# Nanobody design against a RelE/StbE family toxin

A phenylalanine on the target's first strand sits in the middle of this site, with helices alongside. The target is a bacterial mRNA interferase toxin of the RelE/StbE family, from a type II toxin-antitoxin system. All structures and outcomes here are computed predictions, with no binding measured.

Target: MIKVVFTPHFRKSYKKLVKNSEKLKSVIHEKLKLFERNPLDPSLKNHNLKGKLKGYRAIVIGYDLRAIFRCEDEIVIFFDIGTHDEVYGG

Starting nanobody: EVQLVESGGGLVQTGDSLRLSCAASGSTSNINIMAWFRQAPGKQRELVARVNWLGFTHYADFAKVRFTISRDTAKQTVYLQMSSLRPEDTAVYYCAVLDETRYYWGQGTQVTVSS

Folding the sequences together gives this model.
Amino acid sequence: MIKVVFTPHFRKSYKKLVKNSEKLKSVIHEKLKLFERNPLDPSLKNHNLKGKLKGYRAIVIGYDLRAIFRCEDEIVIFFDIGTHDEVYGG
Amino acid sequence: EVQLVESGGGLVQTGDSLRLSCAASGSTSNINIMAWFRQAPGKQRELVARVNWLGFTHYADFAKVRFTISRDTAKQTVYLQMSSLRPEDTAVYYCAVLDETRYYWGQGTQVTVSS
Repeated sequence: MIKVVFTPHFRKSYKKLVKNSEKLKSVIHEKLKLFERNPLDPSLKNHNLKGKLKGYRAIVIGYDLRAIFRCEDEIVIFFDIGTHDEVYGG
Repeated sequence: EVQLVESGGGLVQTGDSLRLSCAASGSTSNINIMAWFRQAPGKQRELVARVNWLGFTHYADFAKVRFTISRDTAKQTVYLQMSSLRPEDTAVYYCAVLDETRYYWGQGTQVTVSS
């Protein structure tokens, strides 16, 4: 079972997203729990990122939200969550 | 640096319940995972349960039905509620935390379950 941790930046972005939306919080939790069980589940659209974010991966949360992460040893580290533009620099 | 203090261990009878607590102090803002491990005499230390920053839990198979992990983020404290205790649960129980990359360990608290 993989261990999942969250950077301070991810935590700040997450708190901002869910502050006024219990529904969005539930969607984020559902996808991240699915990730822990089966990170390769097709619905996650888990994929490598390119360009400035080479070496990172992303999953699709829902709506237009992505979460980006990197694997280091036995730990998955989530660095950010947000819309396509917010995460990729748009 | 994170310091961990376990409490709540003791001698109980088969079928009893016990609640363990572990308070974290020091540089606690970066704590991601809080966990309980246990080590019985002559055995390797093994995971009992862990809880991440979002509150997602994972339990060892032996613990899934009888034990519940929870955390209080405001107090930086993790709990292990143990019920229906059996003699095989006798062990030193260790609190552990993971920030992003480094584990910190408590000194352990003894739980002894008599027949």

Numbering is sequential along each chain, not an antibody scheme, and the central phenylalanine is target F6. The starting nanobody is the current lead until a candidate improves on it.

## CDR1 and CDR2 around target F6

N32H, in CDR1, is predicted to bind far more weakly. The original asparagine rests against target V5 and F6 and hydrogen-bonds to the F6 backbone. With histidine, the binder cannot be placed reliably, perhaps because a ring cannot reproduce the small amide's fit.

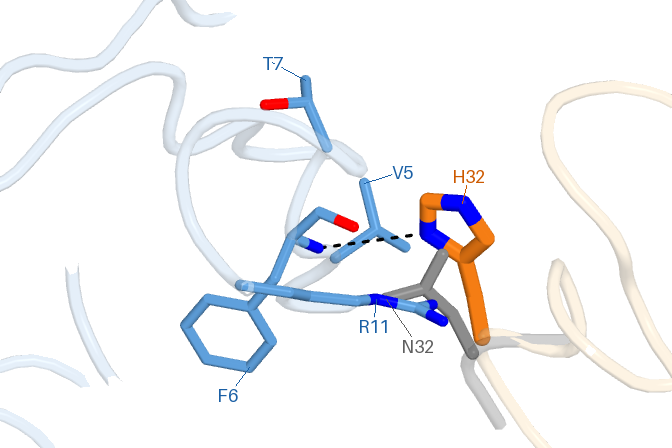
N32H beside target V5, F6 and R11, with the old side chain gray, the new one orange and target residues blue. Here and below, any dashes link polar atoms that lie close in one sampled model; the discussion ignores those that don't recur across predictions.

I33Y+W53M+H58V+L98Y is also predicted to bind much more weakly. In the current lead, I33 lies on target K3 and V5, and W53 spans target F6, R11, Y14 and K15. Binder H58 meets target M1, while L98 grazes target V5 and I75. The candidate's contacts are uncertain, and no single replacement can be blamed.

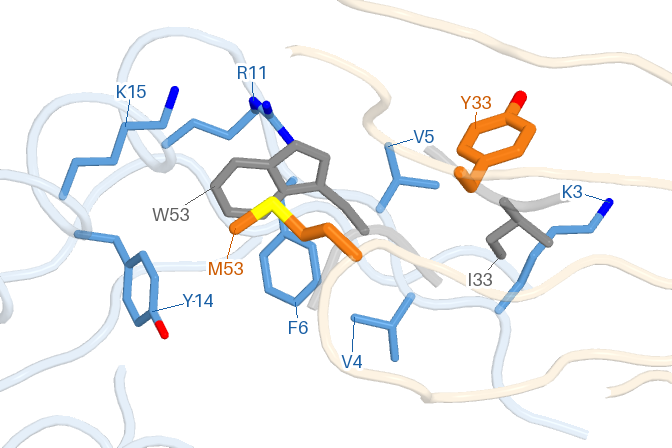
W53M and I33Y with target K3, V5, F6, R11, Y14 and K15.

For I31L+R50N+N52D+Y103N, the prediction is weaker binding. Beforehand, binder R50 leans on target K3 and N52 hydrogen-bonds to target E36, while I31 and Y103 make only glancing contact. No dependable arrangement emerges afterward. An aspartate might repel target E36, but this candidate does not isolate that effect.

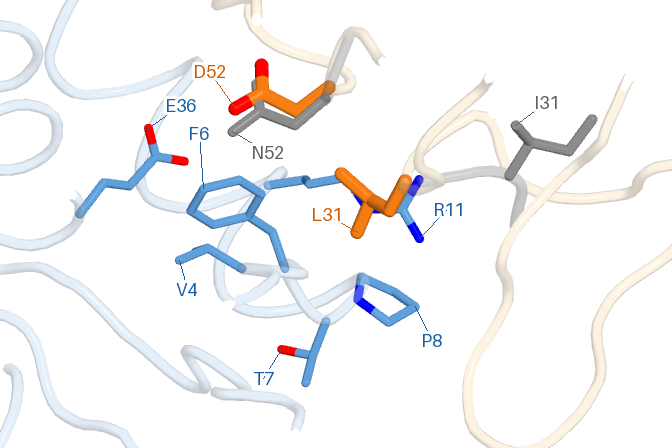
I31L and N52D, overlaid on the earlier design's pose, near target F6, R11 and E36.

L54Y, in CDR2, is predicted to bind far more weakly. Leucine nestles against target F6 and Y14, a nonpolar match for their rings. Tyrosine leaves the binding mode unresolved, and may be too long or too polar at its tip for this spot.

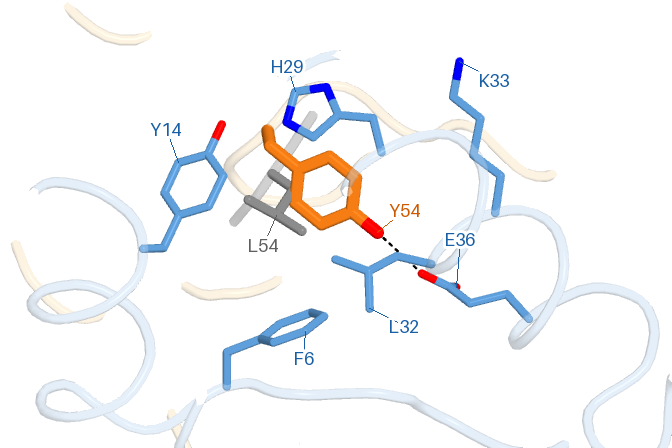
L54Y among target F6, Y14, H29 and L32.

With N32F, predicted binding is again much weaker. Phenylalanine cannot supply asparagine's side-chain hydrogen bond to the target F6 backbone, and the modelled complex is unreliable. Together with N32H, this suggests that the position needs a compact polar group.

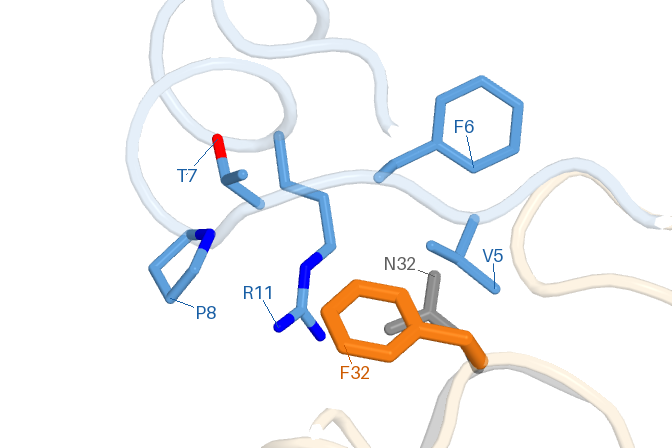
N32F, overlaid on the earlier design's pose, beside target V5, F6 and R11.

## CDR3 on the strands and CDR2 near target E36

E100S, in CDR3, leaves predicted binding essentially unchanged and is not kept. Glutamate skims target V5 through P8 and I75, whereas serine holds no lasting contact. Elsewhere, binder N32 and the I31 backbone gain hydrogen bonds to target R11, while N52 loses its bond to target E36. The glutamate appears to contribute little.

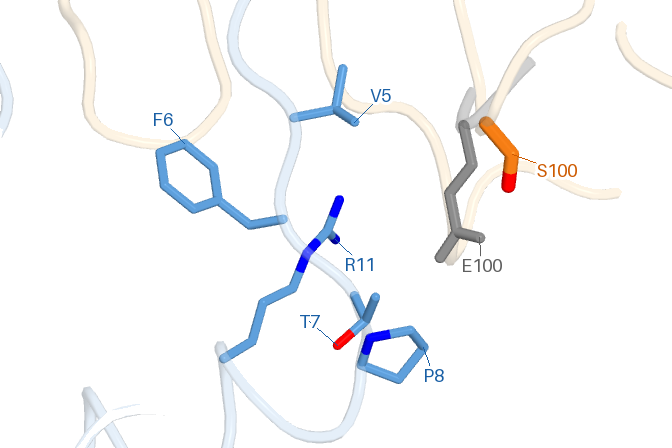
E100S near target V5, T7, P8 and R11.

N52S, in CDR2, is predicted to bind more tightly and becomes the current lead. Serine gives up the hydrogen bond to target E36 and finds no stable partner, while binder L54 gains contact with target H29. The smaller residue may let the loop settle differently, though the contacts do not fully explain the gain.

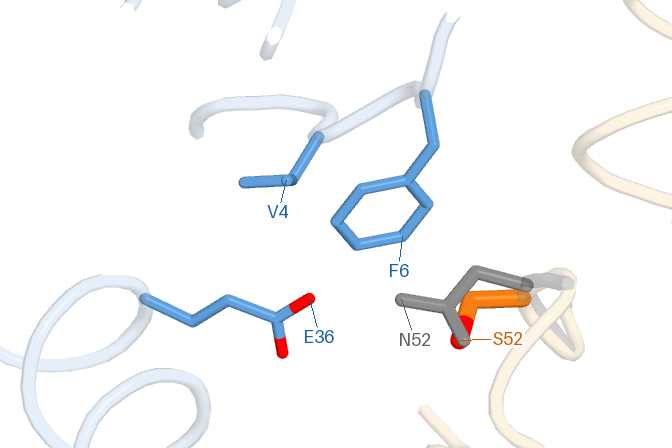
N52S with target V4, F6 and E36.

E100L tightens predicted binding further and joins N52S in the current lead. Glutamate at this stage rests on target T7, and leucine covers both T7 and V5. Binder N32 and the I31 backbone also gain hydrogen bonds to target R11. Those bonds appear with E100S too, without net benefit, so the added nonpolar contact is the likelier explanation.

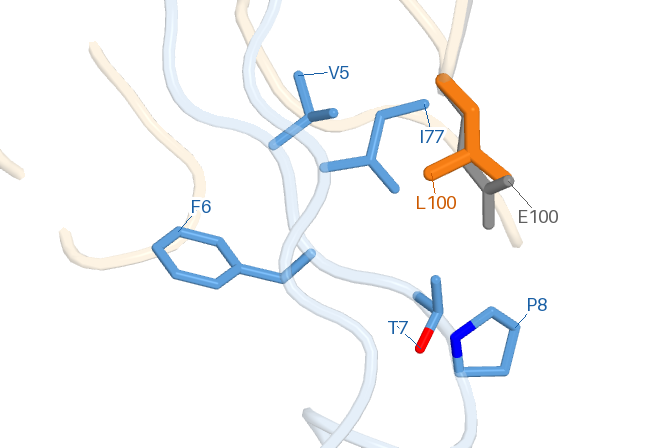
E100L beside target V5, T7 and I77.

L98V, also in CDR3, is predicted to bind more weakly, so leucine stays. In the current lead it lies across target K3, V5 and I75, while valine makes no persistent contact. Both are hydrophobic, which points to lost reach as the cause.

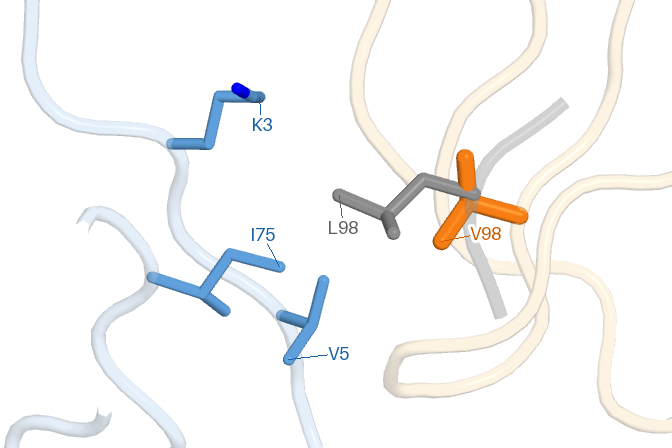
L98V facing target K3, V5 and I75.

## The target's N-terminus and neighboring helices

S29L+R50L+S52N+H58N is predicted to bind more tightly and takes over as the current lead. In CDR1, position 29 loses its backbone hydrogen bond to target R11. In CDR2, R50 only brushes target M1, I2 and K3, whereas L50 settles against M1, as does binder framework residue L47. The restored N52 hydrogen-bonds to target E36, and N58 does likewise while keeping its predecessor's contact with target M1.

Leucines around a methionine and amides around a carboxylate are plausible matches, but the gain belongs to the whole set. It does not show that restoring N52 helps by itself.

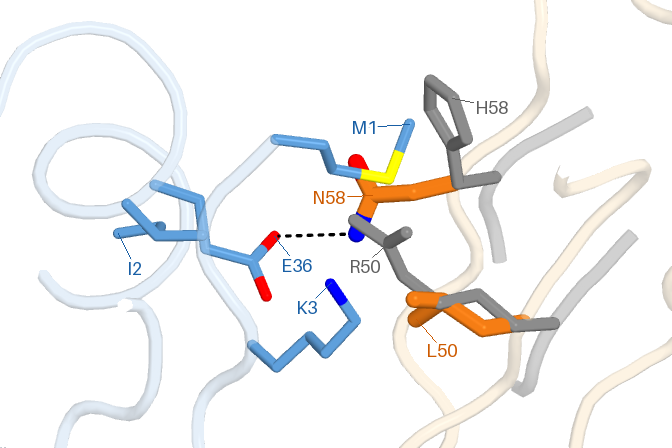
R50L and H58N with target M1, I2, K3 and E36.

N32E+W53M+F56L+L98R is predicted to bind far more weakly. In the current lead, N32 bonds to target F6 and R11, and L98 covers target K3, V5 and I75. Binder W53 fills the region by target F6 and Y14, and F56 lies along target H29, L32, K33 and E36. The new contacts cannot be assigned with confidence. Added charges and lost rings could both contribute.

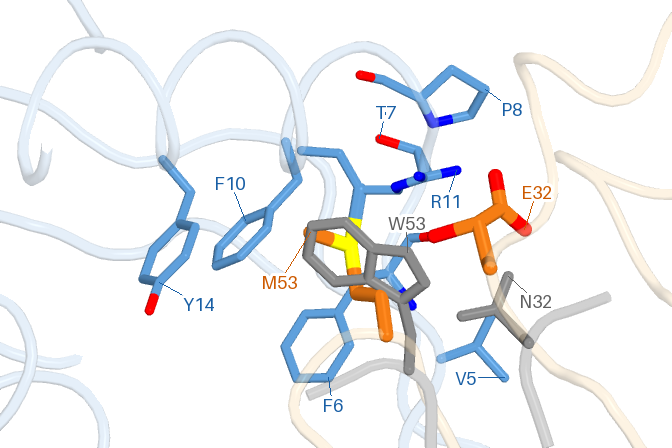
W53M and N32E near target V5, F6, R11 and Y14.

N52H weakens predicted binding and is set aside. Histidine retains the hydrogen bond to target E36 and adds contact with target F6, so the contacts alone do not explain the loss. Crowding is possible, and would fit the earlier gain from serine here.

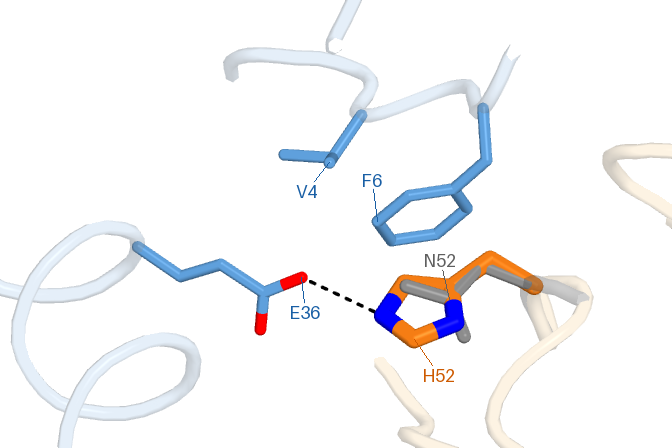
N52H beside target V4, F6 and E36.

Y59R is predicted to bind about as tightly as the current lead, which stays in place. Either side chain at this CDR2 position only grazes target M1, so its chemistry probably matters little to the interface.

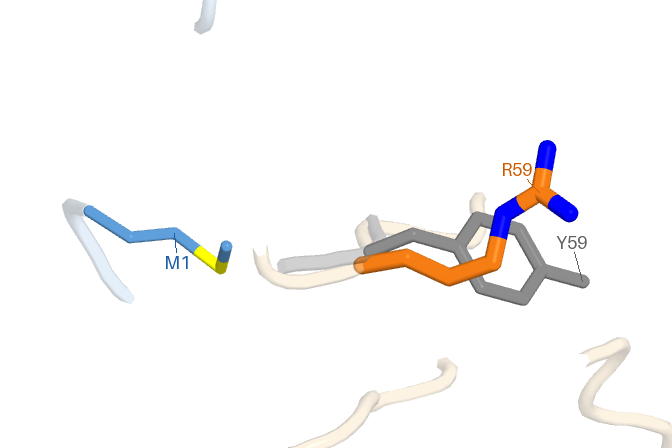
Y59R near target M1.

## The surface from target K3 to K15

Y103W, in CDR3, makes no appreciable difference to predicted binding and is not carried forward. Both rings rest on target K3, although with tryptophan, binder L98 loses its own contact with that lysine. The larger ring may simply redistribute the packing.

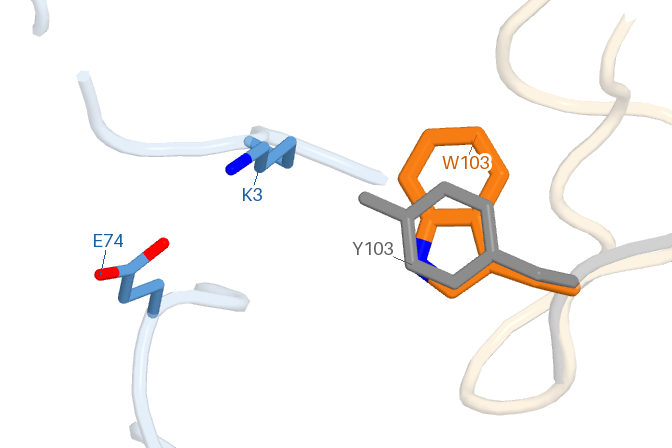
Y103W with target K3 and E74.

I33D, in CDR1, is predicted to bind much more weakly. Isoleucine sits against target K3 and V5, and aspartate yields no trustworthy placement. Despite the nearby lysine's charge, this patch seems to call for a nonpolar partner, suited to valine and to lysine's hydrocarbon stem.

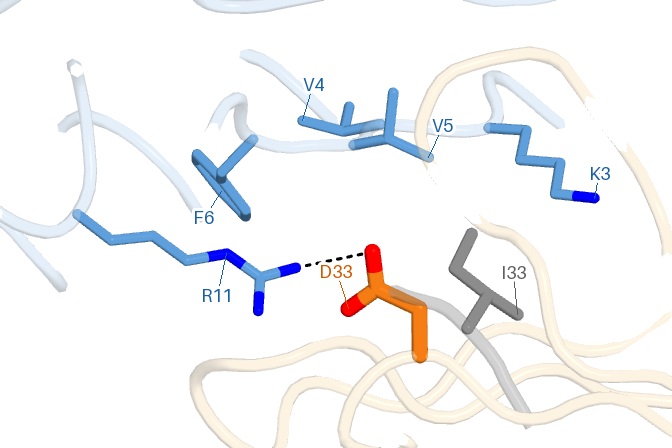
I33D beside target K3, V5 and F6.

W53E, in CDR2, likewise gives far weaker predicted binding. Tryptophan spreads over target F6, R11, Y14 and K15, while the glutamate candidate has no well-defined position on the target. A possible attraction to the basic residues apparently cannot make up for a broad aromatic surface.

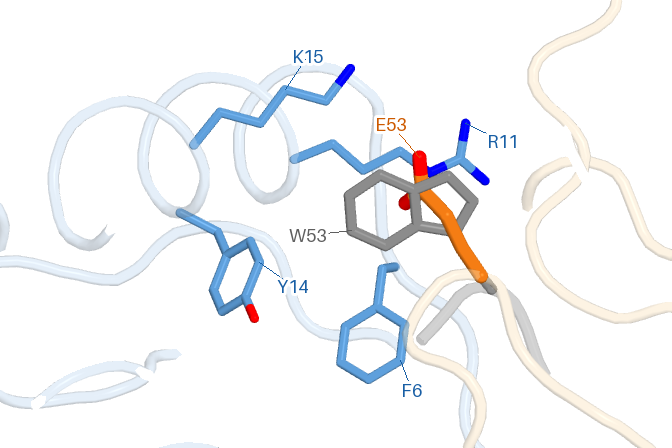
W53E among target F6, R11, Y14 and K15.

## The whole interface

The best design is S29L+R50L+H58N+E100L, with position 52 back at its original asparagine. It is predicted to bind far more tightly than the starting nanobody, and its interface is modelled with confidence.

Final nanobody: EVQLVESGGGLVQTGDSLRLSCAASGSTLNINIMAWFRQAPGKQRELVALVNWLGFTNYADFAKVRFTISRDTAKQTVYLQMSSLRPEDTAVYYCAVLDLTRYYWGQGTQVTVSS

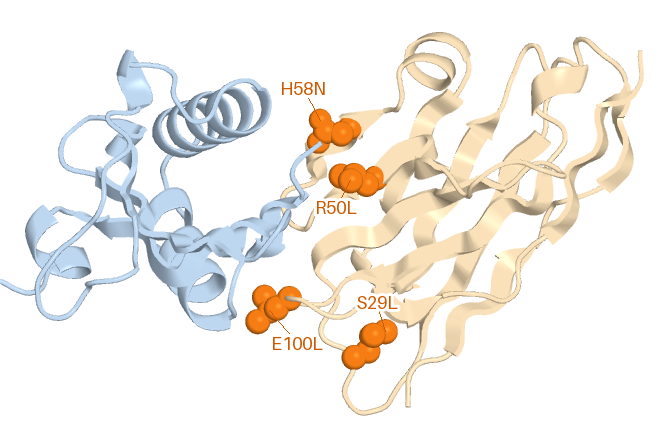
The final complex, with the target pale blue, the binder pale orange and side chains that differ from the start as orange spheres.

At the center, the predictions favor a small amide at binder position 32, bonding to target R11 and the F6 backbone. Around it they favor nonpolar side chains: I33 on target K3 and V5, and W53 and L54 on target F6 and Y14. Binder F56 covers the adjacent helix, though it is never varied alone.

In CDR3, leucines at 98 and 100 suit the strand surface around target V5. Leucines by target M1 and asparagines by target E36 are favored as a group, and serine also serves at binder position 52 in an earlier background. Binder positions 59 and 103 tolerate the replacements tried.

The predictions argue against rings at binder positions 32 and 52, tyrosine at 54, acidic residues at 33 and 53, and a shorter side chain at 98.